User: The target is a DUF2935 domain-containing protein from Bacilli.

Target sequence: MNYWMNAIIDRLETAYRTRFNMKASLVFLNDAHQDSIELVKQMGSEANQDCKEFLDLFMSTRDLFIQQLVDRYPSNYHDVEVQIEKLKTYSI

Starting nanobody, numbered sequentially: QVQLVESGGGLVRPGGSLRLSCAASGSNFSDYAMGWYRQAPGKQRELVARILPKGFTRYADSVKGRFTISRDNAKNAVYLQMNSLKPEDTAVYYCNAGRWRNRDYNYWGQGTQVTVSS

Co-folded model of the target and the binder:
């Protein structure tokens, strides 16, 4: 569980650091999505509440991030940064 | 190296309150994620509350709305305010300090006993 959560967060942080290169950032967000599929497989049918909350927040974060990357006007990414920090509270 | 010393535990009746303190010694306290864990007899140690360097918090479902974690980086201290205590909260409470993704910087205190009993 912590392994895949950490991998997802690492991908999100890398996407954040590269946010001004939309193509590169989208690749890292896709990698995070692939890691989330592995997390779901690890959970099986008996996922605990913390894992469900993490995945819900991750998917929301990913959707927001993609929206800001493809936005026609400059984005400040503040909400994405905050959500990444919230995701970190589930792992260690 | 970081050393952690808990204090503030004791005996309290159901519905009462306690405030736990964790004094940290060592460098770079402001860089550590801090947490409180607890272990009751015959059970595994569980997360109670965590606070990140930037102040984001998370709580176990069983303590949400009753417990509050806080930190004071100037004093190198972490606190757990425990309200509306229940017999189920009886455990040894441990302070923890860790850095993101680096298990070599995962430090524990010796623990403080909290007993909630009539």
């Amino acid at each position: 569980m912590n392994y895949w959560m950490n991998a997802i967060i690492d991908r999100l942080e890398t996407a954040y650091r590269t946010r001004f290169n939309m193509k590169a950032s989208l690749v890292f967000l896709n990698d995070a999505h692939q890691d989330s599929i592995e997390l779901v497989k690890q959970m099986g049918s008996e996922a605990n509440q913390d894992c469900k909350e993490f995945l819900d927040l991750f998917m929301s974060t990913r959707d927001l991030f993609i929206q800001q990357l493809v936005d026609r006007y400059p984005s400040n990414y503040h909400d994405v940064e905050v959500q990444i920090e919230k995701l970190k509270t589930y792992s260690i | 190296q970081v050393q952690l010393v808990e204090s503030g535990g004791g005996l309290v009746r159901p519905g009462g309150s306690l405030r736990l303190s964790c004094a940290a010694s060592g460098s770079n306290f402001s860089d550590y994620a801090m947490g409180w864990y607890r272990q009751a007899p015959g059970k595994q140690r569980e997360l109670v509350a965590r606070i990140l360097p930037k102040g984001f918090t998370r709580y176990a479902d069983s303590v949400k709305g009753r417990f509050t974690i806080s930190r004071d980086n100037a004093k190198n201290a972490v606190y757990l305010q425990m309200n509306s205590l229940k017999p189920e909260d009886t455990a040894v409470y441990y302070c923890n300090a860790g850095r993101w993704r680096n298990r070599d910087y995962n430090y524990w205190g010796q623990g403080t006993q909290v007993t909630v009993s009539s």

Advisor: All structures and binding effects here are predictions, not measurements, and may be mistaken.

User: What does R58F+W100L+R101K do to the nanobody?

Advisor: Arg58 is in CDR2, and Trp100 and Arg101 are in CDR3. Their contacts are unknown because the starting design has no reliable placement on the target. The variant is a poorer predicted binder. Its placement is also uncertain, so contacts cannot explain why.

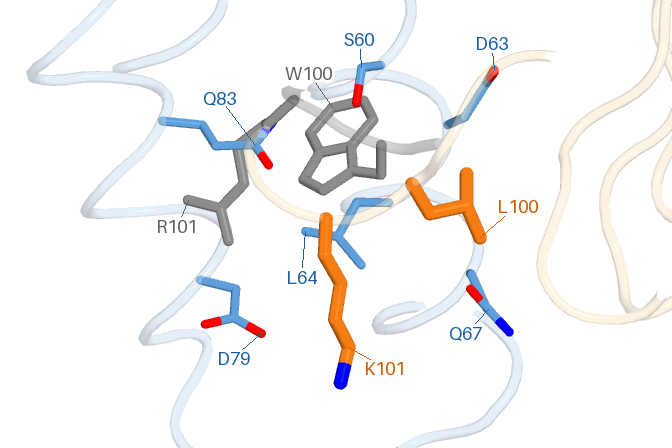
W100L+R101K near target Asp63, Leu64 and Gln67, with the old binder overlaid on the new pose, old side chains gray, new ones orange and target residues blue. Throughout, dashed lines are the polar contacts of just the one model drawn; the text follows the consensus of the predictions, so the two can differ.

User: What about K54L+F56V+R101K?

Advisor: This removes the charge of Lys54 and the ring of Phe56 in CDR2, and keeps a positive charge at 101. None of these residues has known partners. Predicted binding is reduced, and again no dependable pose emerges.

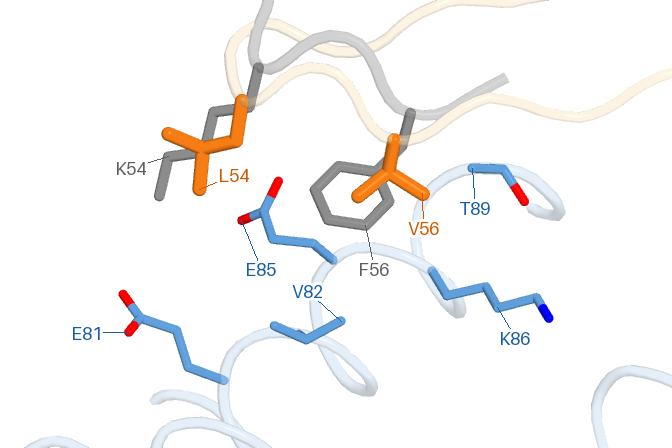
K54L+F56V with target Glu81, Val82, Glu85, Lys86 and Thr89.

User: And K54R+T57N+R58Y?

Advisor: All three are in CDR2, at positions without established contacts. Together they are predicted to weaken binding. The complex remains too uncertain to suggest a cause.

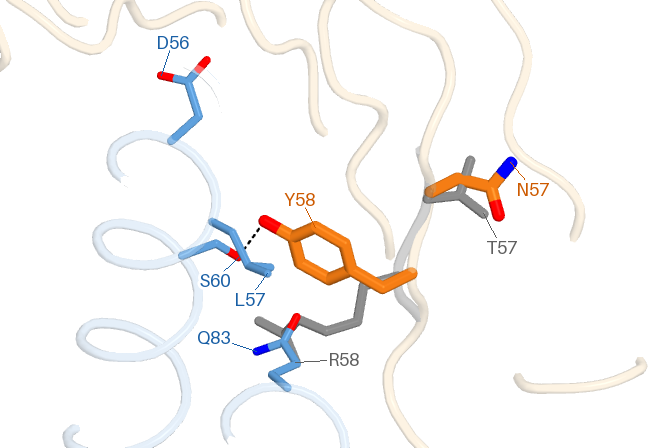
T57N+R58Y near target Asp56, Leu57, Ser60 and Gln83, with the old binder overlaid on the new pose.

User: How does R50E fare alone?

Advisor: It reverses the charge of Arg50 in CDR2, whose partners are unknown. The mutation is predicted to be damaging. Many of the target's residues are acidic, so added negative charge may be unwelcome, but there is no trustworthy pose to confirm that.

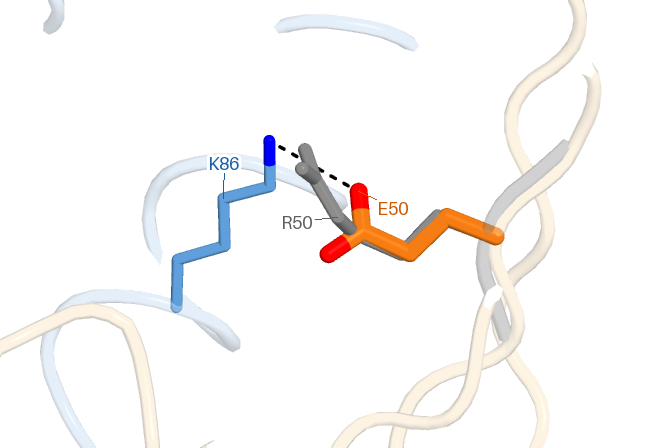
R50E near target Lys86, with the old binder overlaid on the new pose.

User: What happens with R58H+W100F+R101P?

Advisor: Two arginines go and the tryptophan becomes a smaller aromatic, all without known contacts. This is a poorer predicted binder, with no clear docking position. The starting design is still the current lead.

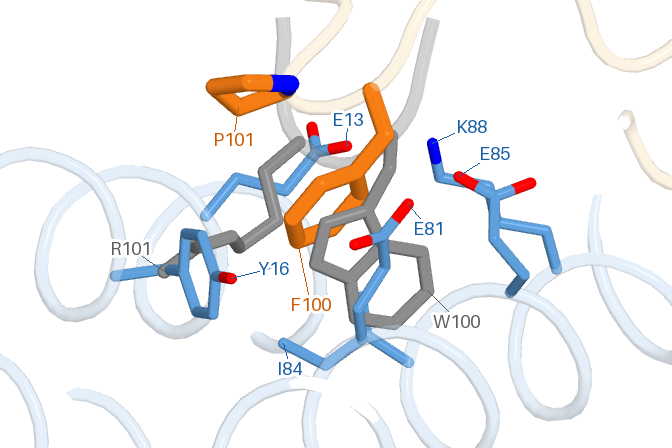
W100F+R101P near target Glu13, Tyr16, Glu85 and Lys88, with the old binder overlaid on the new pose.

User: What about G98Y+W100R+R103P?

Advisor: These replace Gly98, Trp100 and Arg103 in CDR3, none with an assigned partner. Predicted binding is greatly improved, and the variant becomes the current lead.

A well-defined complex now appears. The binder's Arg100 forms salt bridges with target Asp10 and Glu13 and rests against Ile9, all in one helix. Its Tyr98 lies against Ile92 in the target's C-terminal tail, while Pro103 makes no lasting contact. Arginine plausibly suits that acidic patch better than tryptophan, and losing glycine and gaining proline may stiffen the loop. The mutations arrive together, so none can take sole credit.

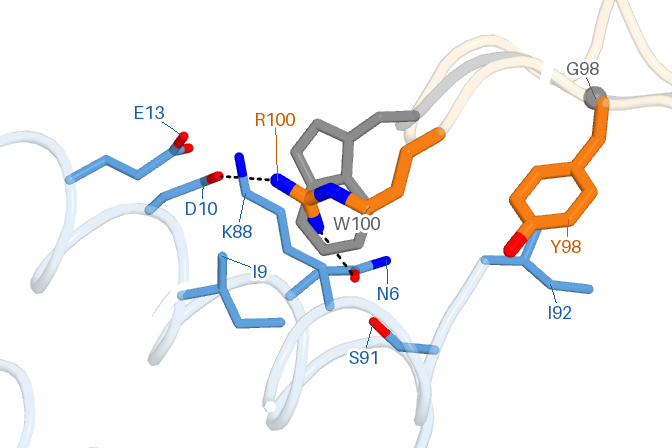
G98Y+W100R with target Ile9, Asp10, Glu13 and Ile92.

User: On that lead, what does F56L+R100W+R101P do?

Advisor: The binder's Phe56 sits against target Val82, Glu85 and Lys86. Its Arg100 touches target Ile9, Asp10 and Glu13, and its Arg101 also pairs with Asp10. The combination is predicted to weaken binding severely, and the defined pose is lost. Removing both arginines from the acidic patch is a likely cause, though the missing ring or the proline could contribute.

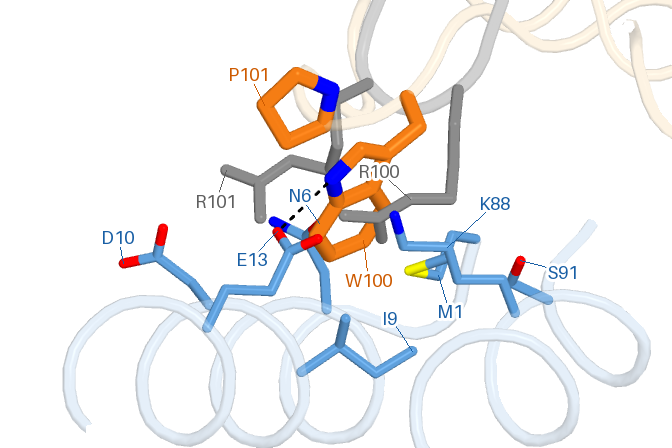
R100W+R101P with target Asn6, Ile9, Asp10 and Glu13.

User: And R58I+Y98F+R100Y?

Advisor: The binder's Arg58 forms a salt bridge with target Asp50, hydrogen bonds to the Thr89 backbone and lies against Thr89 and Tyr90. Its Tyr98 touches target Ile92, and its Arg100 holds the acidic patch. The variant is a much poorer predicted binder and has no settled placement. Neither isoleucine nor tyrosine can replace a salt bridge, so two separate anchors probably fail at once.

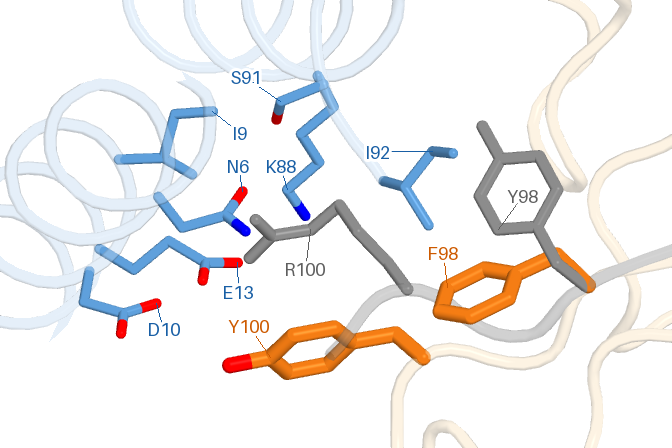
Y98F+R100Y near target Asp10, Glu13 and Ile92, with the variant overlaid on the earlier design's pose.

User: What does Y98V do by itself?

Advisor: It swaps the ring touching target Ile92 for a small branched side chain. Predicted binding is essentially unchanged, and the current lead keeps Tyr98. Valine still meets Ile92, and the binder's Arg50 now does too, although its Arg58 loses the hydrogen bond to target Thr89 and its Arg100 loses the bridge to Glu13. A modest hydrophobic side chain seems sufficient here.

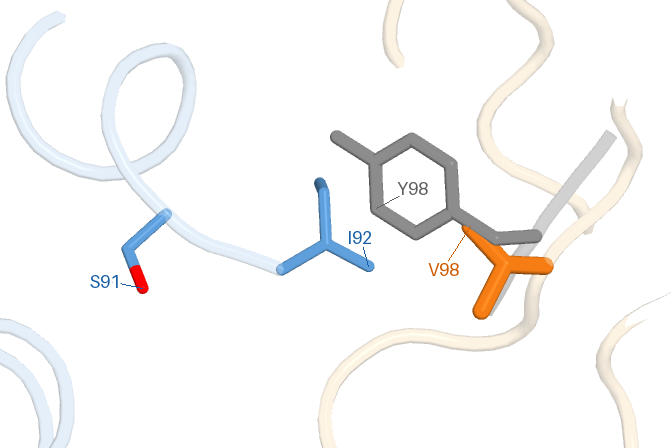
Y98V with target Ser91 and Ile92.

User: What about R101N?

Advisor: The binder's Arg101 forms a salt bridge with target Asp10. Replacing it is predicted to strengthen binding, and Asn101 is carried into the current lead. The asparagine sits against target Asn6. Since neighboring Arg100 already pairs with Asp10, a second positive charge may be redundant, and a short polar residue may fit beside it more easily.

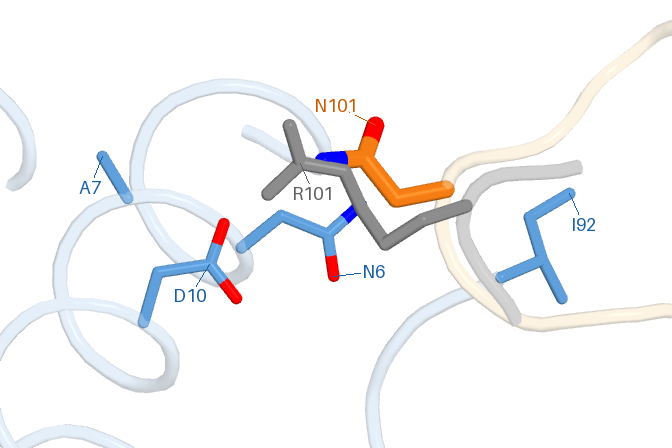
R101N with target Asn6, Ala7, Asp10 and Ile92.

User: How does R100E turn out?

Advisor: In the current lead, Arg100 bridges to target Asp10 and Glu13, hydrogen bonds to Asn6 and rests on Ile9 and Lys88. The charge reversal is predicted to be highly damaging, leaving no credible pose. Glutamate would face acidic side chains, so repulsion probably replaces attraction. As a single mutation, it shows that the modelled complex depends strongly on this position.

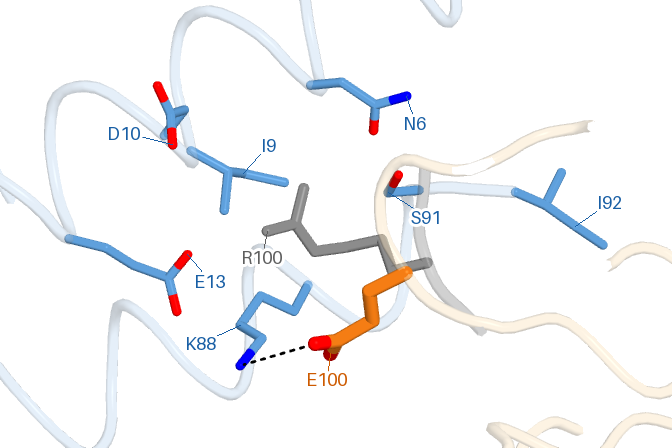
R100E with target Asn6, Ile9, Asp10, Glu13 and Lys88.

User: And F56W?

Advisor: This enlarges the binder ring lying on target Val82, Glu85 and Lys86. Predicted binding is sharply reduced. Tryptophan touches the same residues, while the binder's Arg100 trades contact with target Lys88 for Ile92. Those changes do not explain so large a loss, though the bulkier ring may fit the helix surface less well.

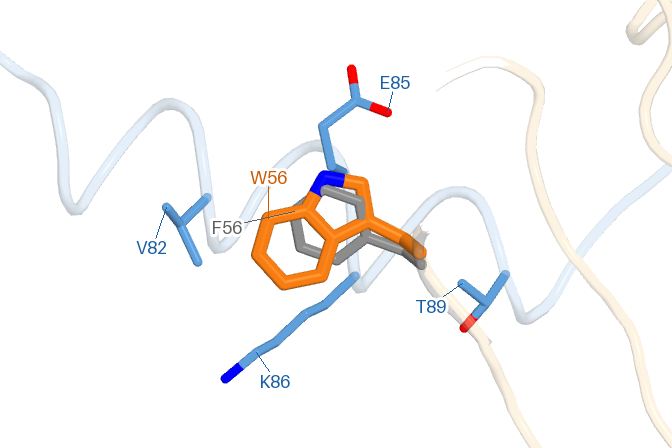
F56W with target Val82, Glu85, Lys86 and Thr89.

User: What does K54R do alone?

Advisor: The binder's Lys54 lies against target Glu85 and forms a salt bridge with it. Arginine is predicted to be tolerated, with no clear gain, so Lys54 stays. The new side chain keeps those contacts and also reaches target Glu81. Either long, positive residue appears to serve.

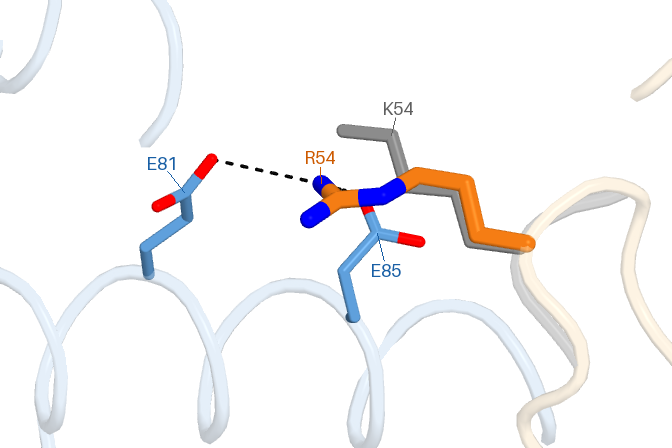
K54R with target Glu81 and Glu85.

User: What about the opposite exchange, R58K?

Advisor: The binder's Arg58 pairs with target Asp50, hydrogen bonds to the Thr89 backbone and lies along Thr89 and Tyr90. The lysine variant is a poorer predicted binder. It retains the salt bridge and packing but loses the backbone bond, while the binder's Asn101 gains a hydrogen bond to target Asn6. Arginine's broad guanidinium group can probably serve the acid and the backbone together in a way lysine's amine cannot.

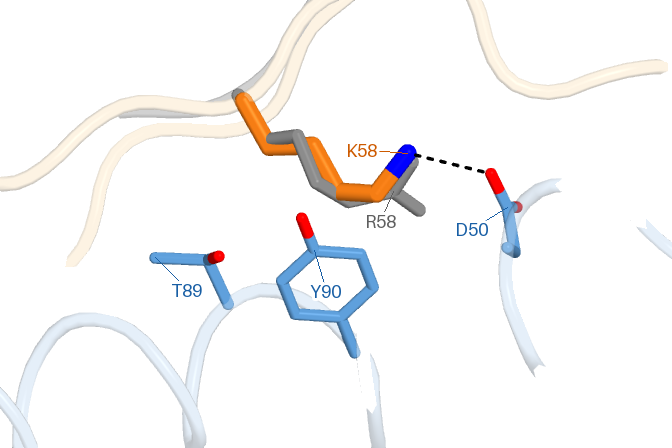
R58K with target Asp50, Thr89 and Tyr90.

User: What happens with R99I?

Advisor: Arg99, in CDR3, has no persistent contact with the target. The mutation is predicted to be advantageous, and Ile99 joins the current lead. Isoleucine makes no lasting contact either, so the interface does not explain the gain. Its branched side chain might steady the loop between Tyr98 and Arg100.

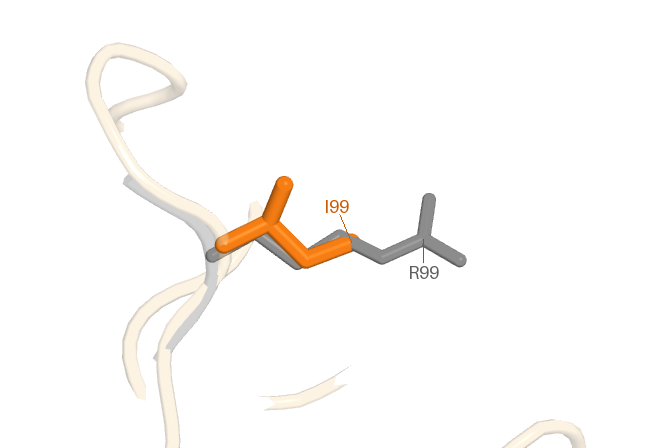
R99I, with no target residue close enough to be drawn.

User: And R100K?

Advisor: This keeps the charge of the binder residue that meets target Asn6, Ile9, Asp10, Glu13 and Lys88. Predicted binding is reduced. Lysine still touches Asn6, Ile9 and Lys88, but gives up the salt bridges and hydrogen bonds to Ser91 and the Lys88 backbone instead.

Elsewhere, the binder's Arg58 exchanges its bond to the target's Thr89 backbone for interactions with Glu53 and Tyr90, and its Tyr98 loses a bond to the Ser91 backbone. Charge alone seems insufficient at 100, where arginine's reach and forked tip probably let it span both acids.

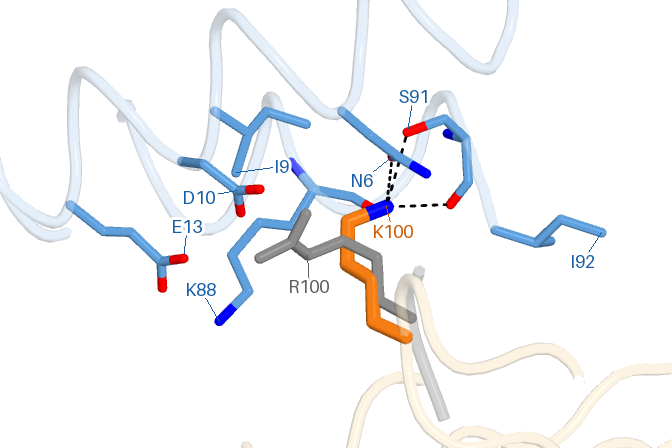
R100K with target Asn6, Asp10, Glu13, Lys88 and Ser91.

User: What does K54P do?

Advisor: In the current lead, Lys54 forms salt bridges with target Glu81 and Glu85 and lies against the latter. Proline is predicted to weaken binding. It only grazes Glu85 and has no charge to offer. Since arginine is tolerated here, losing the long, positive side chain is a likely cause, though proline may also distort CDR2.

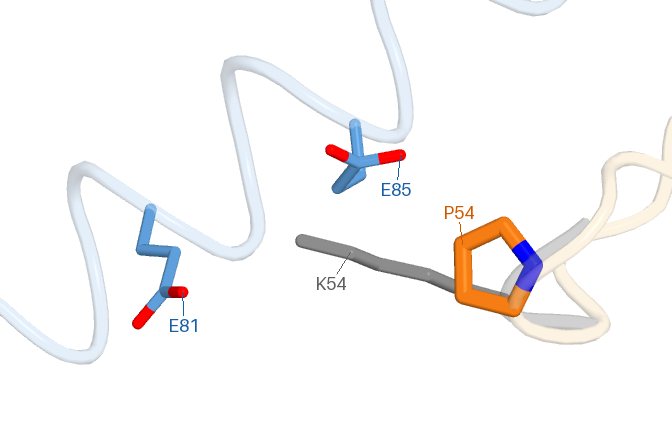
K54P with target Glu81 and Glu85.

User: How about L52Q+F56L+R100H?

Advisor: The binder's Leu52 rests on target Lys88 and Thr89, its Phe56 on Val82, Glu85 and Lys86, and its Arg100 bridges to Asp10 and Glu13. The result is a far poorer predicted binder that cannot be placed reliably. Histidine is short and mostly neutral, so it probably cannot hold the acidic patch. The CDR2 mutations may also weaken hydrophobic packing, but their share cannot be separated.

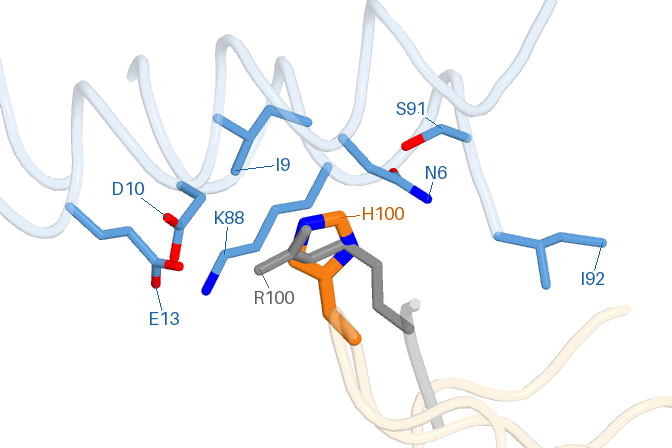
R100H with target Asn6, Ile9, Asp10, Glu13 and Lys88.

User: And R50S+Y98S+R100G?

Advisor: The binder's Arg50 touches target Thr89 and hydrogen bonds to its backbone. Its Tyr98 bonds to the target's Ser91 backbone and touches Ile92, while its Arg100 engages Asp10, Glu13 and nearby residues. Shrinking all three is predicted to be very damaging, and no convincing pose remains. The small replacements probably cannot reach these partners, though the loss cannot be assigned to any one.

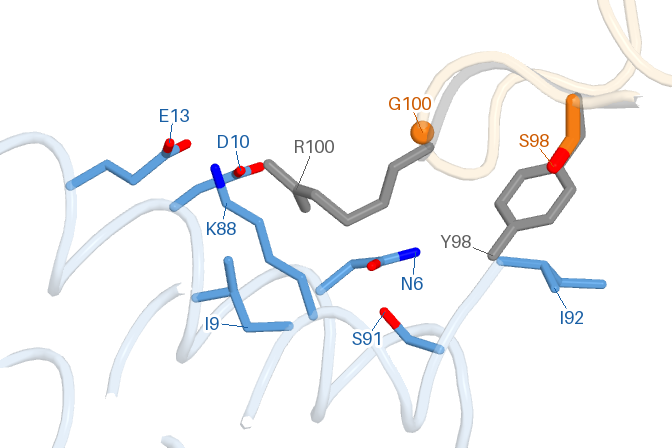
Y98S+R100G near target Asp10, Glu13, Ser91 and Ile92, with the variant overlaid on the earlier design's pose.

User: Which design is best overall, and what does this target want?

Advisor: The best carries G98Y+R99I+W100R+R101N+R103P, all in CDR3. It is a far better predicted binder than the start, with a confidently modelled interface.

Its sequence is: QVQLVESGGGLVRPGGSLRLSCAASGSNFSDYAMGWYRQAPGKQRELVARILPKGFTRYADSVKGRFTISRDNAKNAVYLQMNSLKPEDTAVYYCNAYIRNNPDYNYWGQGTQVTVSS

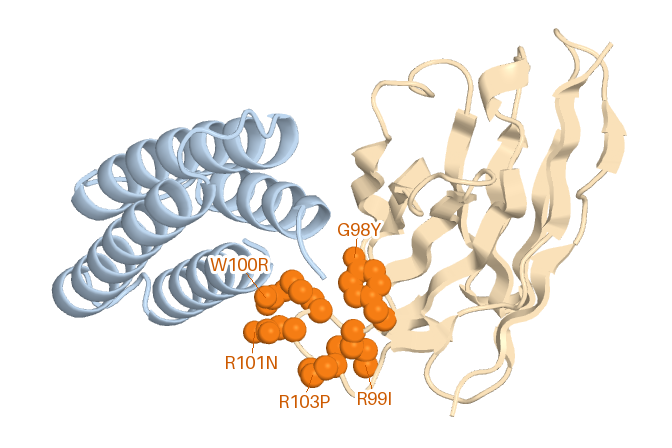
The whole final complex, with the target pale blue, the binder pale orange and side chains that differ from the start as orange spheres.

The predictions favor positive side chains facing the target's acidic patches. Binder position 100 prefers arginine to span target Asp10 and Glu13, and position 58 prefers arginine to join Asp50 and the Thr89 backbone. Position 54 accepts lysine or arginine opposite target Glu81 and Glu85.

For packing, they favor phenylalanine over tryptophan at binder position 56, against target Val82, Glu85 and Lys86, and accept tyrosine or valine at 98, against Ile92. The binder's Arg50 and Leu52 meet target Thr89, though neither is tested alone in this pose. Arginine is not preferred everywhere. Isoleucine does better at the noncontacting position 99, as does asparagine at 101, which in the final model touches target Asn6 and hydrogen bonds to Asp10.

The predictions argue against lysine at binder positions 58 and 100, proline at 54, and especially tryptophan at 56 or an acid at 100. They also leave the binder's framework Asp61 close to target Glu53, a possible repulsion that no variant tests.